The target is a glutathione S-transferase from Actinomycetes.

Target sequence: MRILHLALHDAWADALEAGEYRVSTLGLDLDDVGFIHCSQPEQVDGVHERFYGGVTEPVVLLTIDTDLLTSPWQLDDVPGQPLPFPHVYGPVNLDAVVSAEPYVRGSASS

Starting binder sequence: QELTEDEQLIAELRYFGKNMIRNLSELKTREEKERRIKKYYAFFDEMLEQHKSEELKKLFADDKEAFQEVLNQ

This is the structural model for those sequences.
């Protein structure tokens, strides 16, 4: 399936140099929380508003193909939310990132 | 019923804190635990600047207490 992740521009640029993506939300990463917090299309704008509202730098919307991931991932229930959140429990291999475009509100949902 | 934006944020951050505590317990040194905790505090300070929420302050205080317990093990 296709899942989405909001990445700070510089975090994505660093991942391109490093050869893998390890950042979760803002500055937290796998070494902090053990997972990369991702979104289904319906969840992206809400996550941006809740976590990225104070960000003044560009944000990149990553589209990840879960069939190409080398790390385990799952849909996790967050109480009261209508949809589970996809979490990746390891680095995102860059081959699994099938799109990296500037984030535009409303672009991910139909 | 649908959660408010603040309630959604708190639910997501509860999940973050739970996993942070588990990861801290797996680290080998106090120095490494302290470095991770300091980074998490900076993240939470940013969330408190964006969201003026007493519930968020309470969540943060509970996480701080749990982190200190892990440091003292």
């Amino acid at each position: 399936m296709r899942i989405l992740h909001l990445a700070l521009h510089d975090a994505w640029a660093d991942a391109l140099e490093a050869g893998e993506y390890r950042v979760s939300t803002l500055g937290l990463d796998l070494d902090d929380v053990g997972f990369i917090h991702c979104s289904q299309p319906e969840q992206v704008d809400g996550v941006h508003e809740r976590f990225y509202g104070g960000v003044t730098e560009p944000v990149v919307l990553l589209t990840i193909d879960t069939d190409l991931l080398t790390s385990p991932w799952q849909l996790d229930d967050v109480p009261g939310q209508p949809l589970p959140f996809p979490h990746v429990y390891g680095p995102v291999n860059l081959d699994a990132v099938v799109s990296a475009e500037p984030y535009v509100r409303g672009s991910a949902s139909s | 019923q649908e959660l408010t934006e603040d309630e959604q944020l708190i639910a997501e951050l509860r999940y973050f804190g739970k996993n942070m505590i588990r990861n801290l317990s797996e680290l080998k040194t106090r120095e490494e635990k302290e470095r991770r905790i300091k980074k998490y505090y900076a993240f939470f300070d940013e969330m408190l600047e964006q969201h003026k929420s007493e519930e968020l302050k309470k969540l943060f205080a509970d996480d701080k207490e749990a982190f200190q317990e892990v440091l003292n093990q």

All structures and binding effects described here are computed, not measured.

Q: How does the starting binder respond to R36N and K39Y, both in its second helix?

A: Predicted affinity is far lower, so the start remains the working design. Binder R36 forms a salt bridge with target D31, and K39 with target D29 and D32. The neutral replacements still touch this acidic patch, but cannot pair with its charges. That probably explains the drop, though neither mutation is isolated.

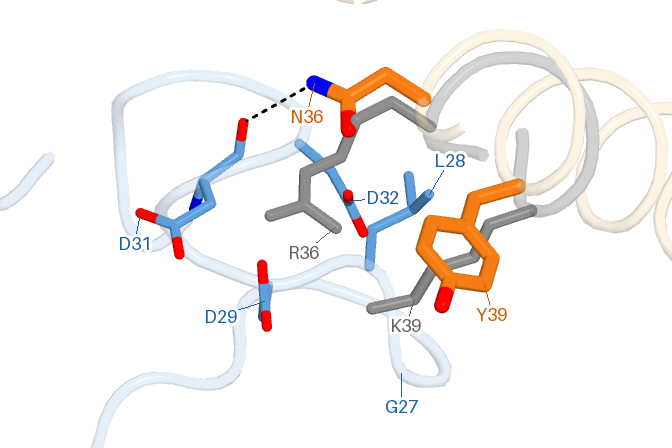
R36N and K39Y near target D29, D31 and D32, with old side chains gray, new ones orange and target residues blue. Dashes in these pictures mark polar contacts in a single prediction; only those that persist from model to model count as bonds in the text.

Q: What does Q8D do in the binder's first helix?

A: It scores below the working design. Aspartate gains a salt bridge to target R50 and a hydrogen bond to Q81, while binder L3 loses contact with target G80. An added charge pair does not guarantee a better interface overall.

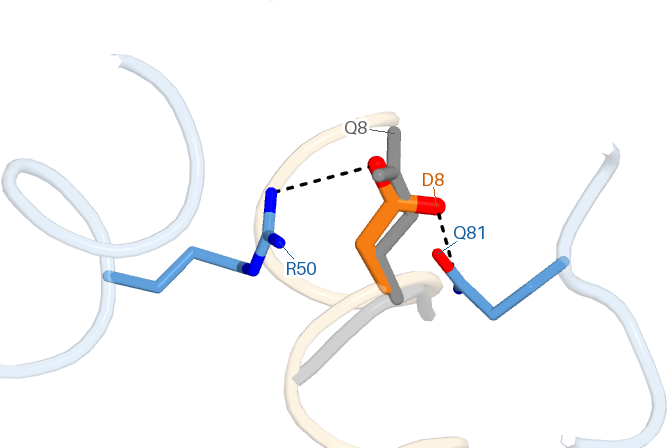
Q8D beside target R50 and Q81.

Q: And the opposite charge, Q8R?

A: Predicted affinity is about the same, and Q8 stays. Arginine brings a like charge near target R50, but still packs against R50 and Q81, and a backbone hydrogen bond to Q81 appears. These effects may offset each other.

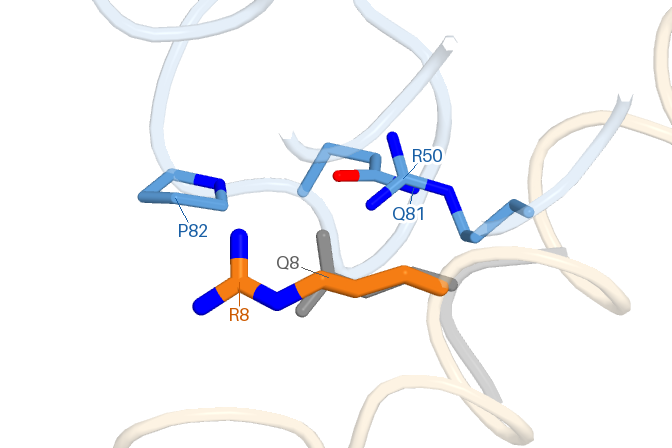
Q8R with target R50, Q81 and P82.

Q: What follows from Q50T, at the end of the binder's second helix?

A: The variant scores roughly level and is not kept. Glutamine's hydrogen bond to the backbone of target F51 disappears, and threonine only grazes target G54, suggesting that the bond contributes little.

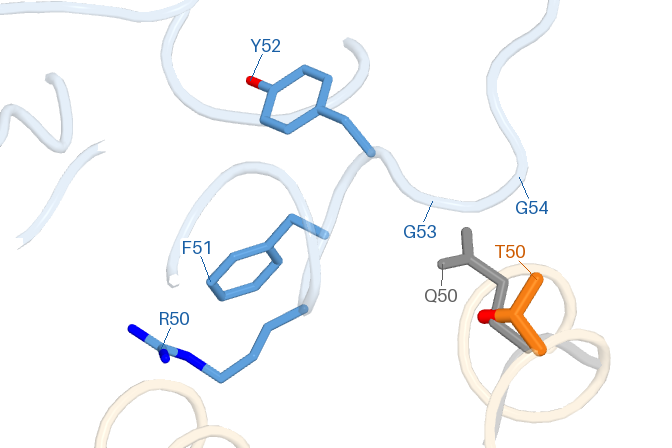
Q50T beside target residues R50 to G54.

Q: How does E12V, in the first helix, compare?

A: Predicted affinity is lower. Binder E12 forms a salt bridge with target R50 and a hydrogen bond with H37. Valine still rests against target F51 and F85 but can make neither polar interaction, which likely accounts for the cost.

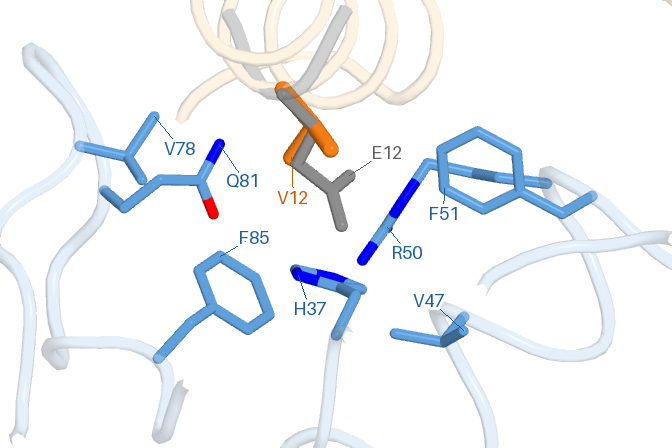
E12V among target H37, R50, F51 and F85.

Q: What about E12M with F16Y, one helical turn along?

A: This pair scores below the working design. Methionine packs broadly, including against target H37, R50 and Q81, but forms no salt bridge. Tyrosine hydrogen-bonds to target T25 while giving up phenylalanine's contacts with L28 and V33. The result fits a preference for glutamate at binder position 12, although either mutation could be responsible.

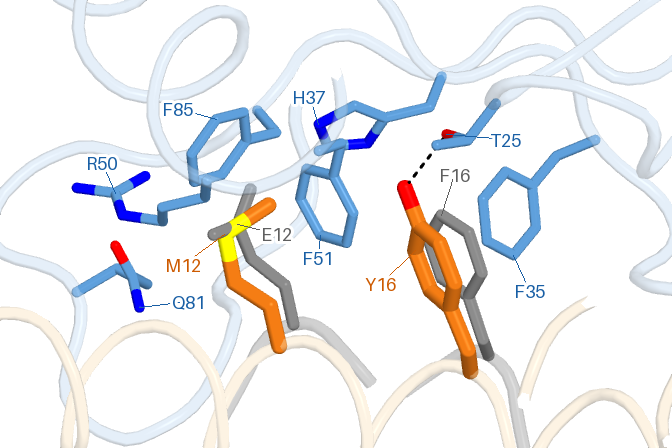
E12M and F16Y near target T25, F35, H37 and R50.

Q: What happens with F16I and N23Q, both in the first helix?

A: Predicted affinity is higher, and both mutations enter the working design. Isoleucine touches target F51 instead of the T25, L28, V33, F35 and H37 surface covered by phenylalanine. Glutamine trades asparagine's hydrogen bond to the backbone of target D32 for packing along D32, V33 and G34. A smaller hydrophobic residue at 16 or a longer reach at 23 may seat the helix better, but their effects cannot be separated.

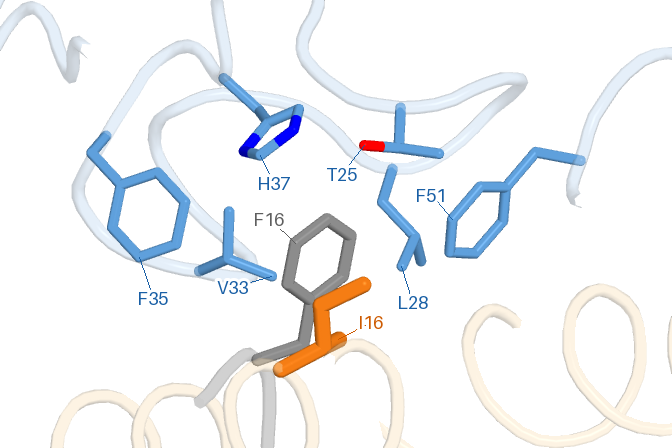
F16I with target T25, L28, V33, F35, H37 and F51.

Q: How does R36H fare in the second helix?

A: It scores about the same, so R36 remains. In the working design, this arginine now forms its salt bridge with target D32. Histidine hydrogen-bonds to that aspartate and keeps contact with target D31, apparently an adequate substitute.

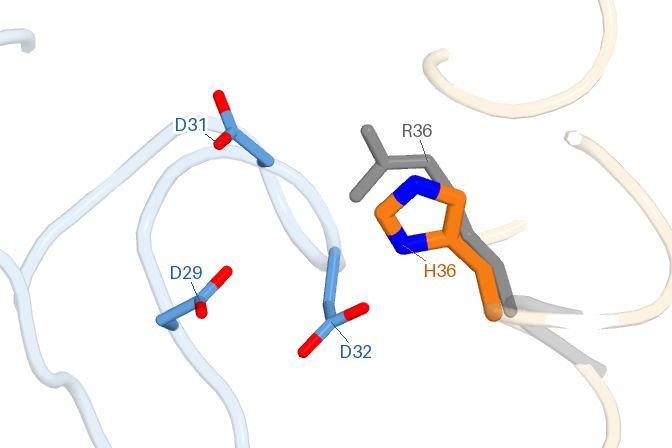
R36H beside target D29, D31 and D32.

Q: What does a nonpolar side chain do in Q8M?

A: Predicted affinity hardly moves, and the mutation is set aside. Methionine loses the hydrogen bond to target R50 but preserves packing against R50 and Q81. Since glutamine, arginine and methionine perform alike and the shorter aspartate falls behind, reach may matter more here than polar bonding.

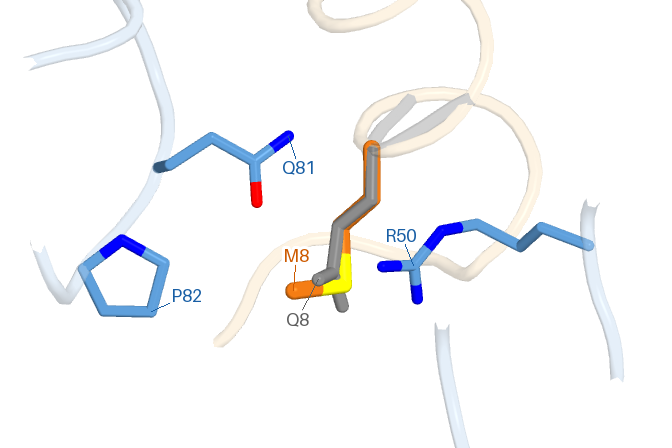
Q8M near target R50, Q81 and P82.

Q: What comes of Q23A and M47I, one in each helix?

A: The pair scores on a par with the working design and is not adopted. Alanine only brushes target D31 and D32, while isoleucine maintains methionine's contact with target F51. Glutamine's packing seems dispensable, unless the two mutations compensate for each other.

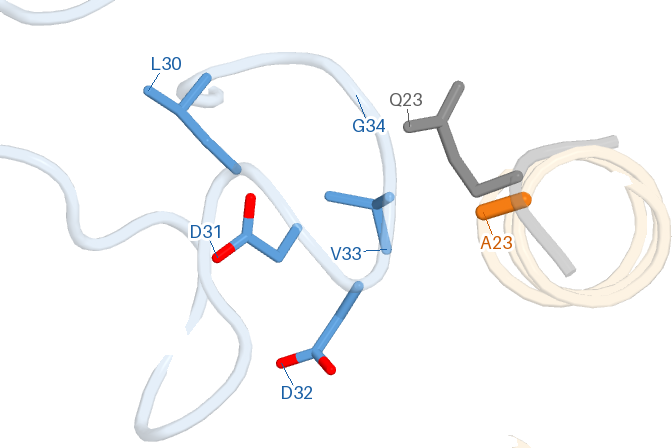
Q23A alongside target residues L30 to G34.

Q: How does L13N, midway along the first helix, affect the design?

A: It scores above the working design and is carried forward. Both side chains touch target F51, but contacts shift elsewhere: binder M20 moves from target D32 to L28, and binder Q23 and Y40 gain hydrogen bonds to the backbones of target D31 and D32, respectively. The smaller, polar asparagine may let the helices settle differently.

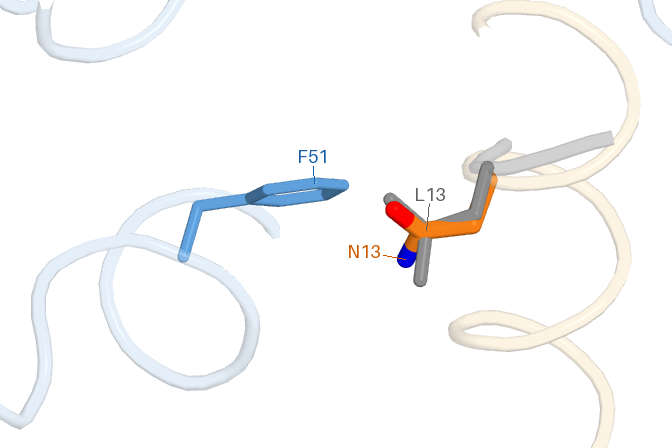
L13N next to target F51.

Q: What is the effect of L3P, in the binder's N-terminal loop?

A: Predicted affinity is higher, so P3 joins the working design. Leucine lies against target G80, whereas proline meets target P82, and binder A11 takes up the G80 contact. Proline's rigid ring may steady the binder's loop while offering a compact nonpolar surface.

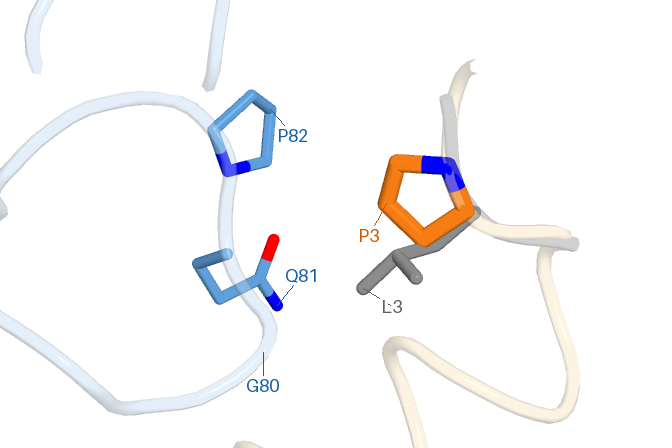
L3P with target G80, Q81 and P82.

Q: How do K39Y and M47E behave together in the second helix?

A: The variant scores far below the working design. No reliable bound arrangement is predicted, so only the old contacts offer clues. K39Y removes the charge that pairs with target D29 and D32, and M47E puts a charge where methionine meets the nonpolar target F51. Both variants containing K39Y fare very poorly, but each includes another mutation.

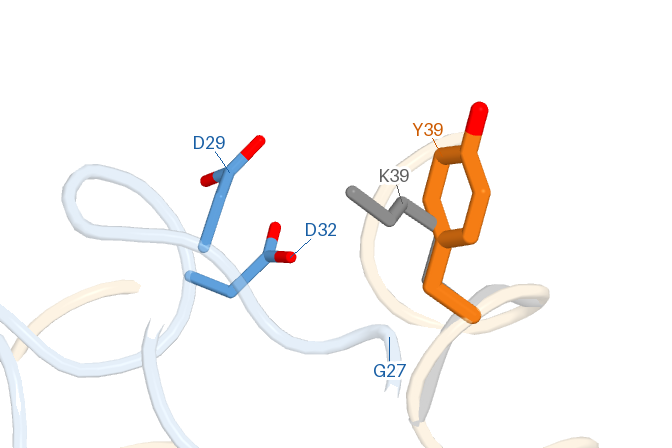
K39Y laid onto the working design's pose, near target G27, D29 and D32.

Q: What about N13H with H51Y, in the loop after the binder's second helix?

A: Predicted affinity is much lower, and the binder cannot be placed with confidence. In the working design, N13 touches target F51, while binder H51 rests against target R50 and hydrogen-bonds to its backbone. Larger side chains might crowd this region, but the cause is unresolved.

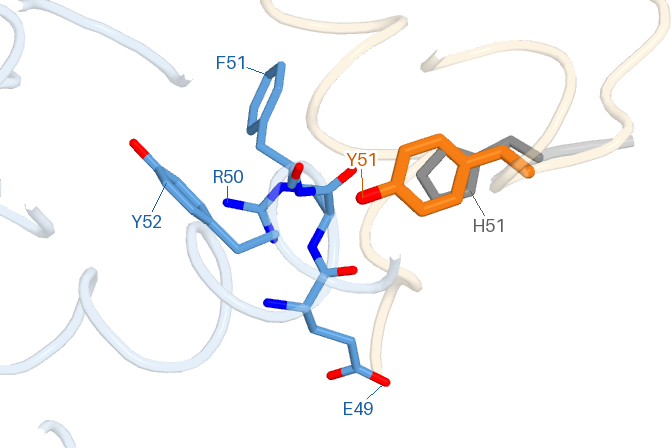
H51Y overlaid on the working design's pose, beside target residues E49 to Y52.

Q: What does E5D do at the start of the first helix?

A: It scores about level, and E5 is retained. The shorter aspartate loses the salt bridge to target R50 and stays near the like charge of target E49. That bridge appears to add little.

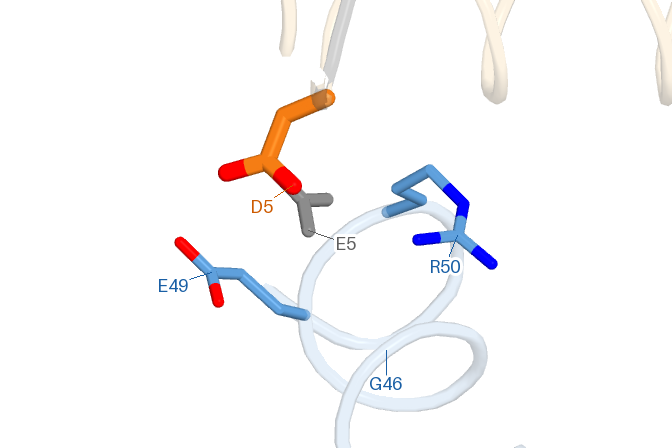
E5D near target G46, E49 and R50.

Q: How does the binder loop mutation H51K compare?

A: Predicted affinity is essentially unchanged, and histidine stays. Lysine still lies against target R50, with its hydrogen bond going to the backbone of target E49 instead. Binder Q50 also gains one to the backbone of target G54. The two arrangements seem comparable.

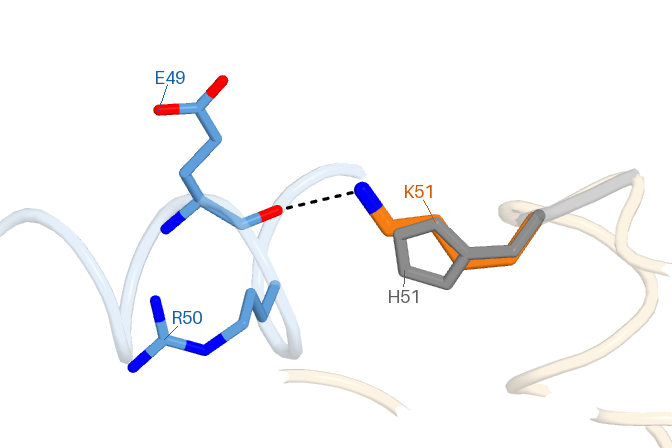
H51K with target E49 and R50.

Q: What happens with N13W in the first helix?

A: It scores below the working design and is dropped. Tryptophan keeps the contact with target F51, but binder F43 loses its own, and gains elsewhere, such as binder Y40 against target L28, do not compensate. With leucine also behind asparagine, a small polar side chain appears to suit this position.

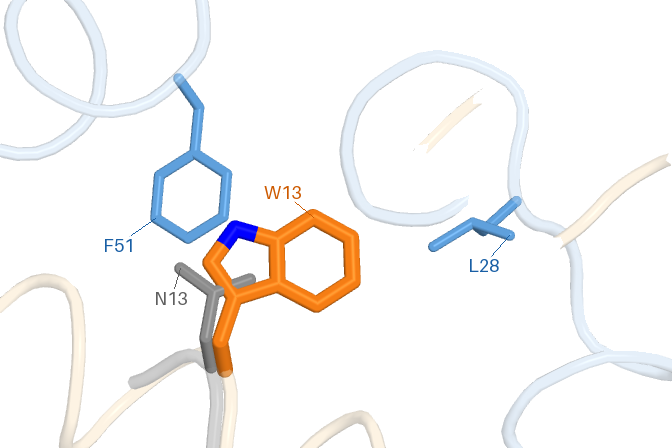
N13W beside target L28 and F51.

The best design overall carries L3P, L13N, F16I and N23Q. It scores far above the start, and its interface is predicted with confidence.

Final binder sequence: QEPTEDEQLIAENRYIGKNMIRQLSELKTREEKERRIKKYYAFFDEMLEQHKSEELKKLFADDKEAFQEVLNQ

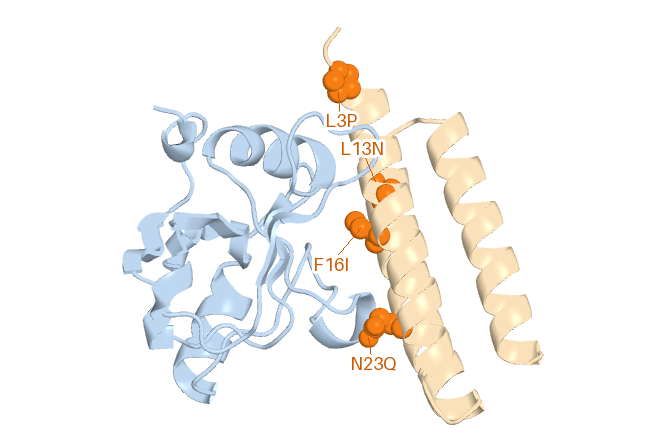
The final complex, with the target pale blue, the binder pale orange and side chains that differ from the start as orange spheres.

Against this target, the predictions favor complementary charges around a nonpolar center. Binder K39 pairs with target D29 and D32, supported by arginine or histidine at 36, and binder E12 pairs with target R50. Binder I16, F43 and M47 gather around target F51, while binder Y15, never varied, meets target F35, V78 and H87. The predictions also favor proline at binder position 3, a small polar residue at 13 and a long side chain at 8, with I16 and Q23 supported only as a pair. Positions 5, 23 and 50 appear to tolerate shorter residues.

On the binder, the predictions argue against a nonpolar residue at 12, aspartate at 8 and bulky hydrophobic residues at 13. Tyrosine at 39 or 51 and glutamate at 47 also look risky, though that evidence comes only from paired mutations.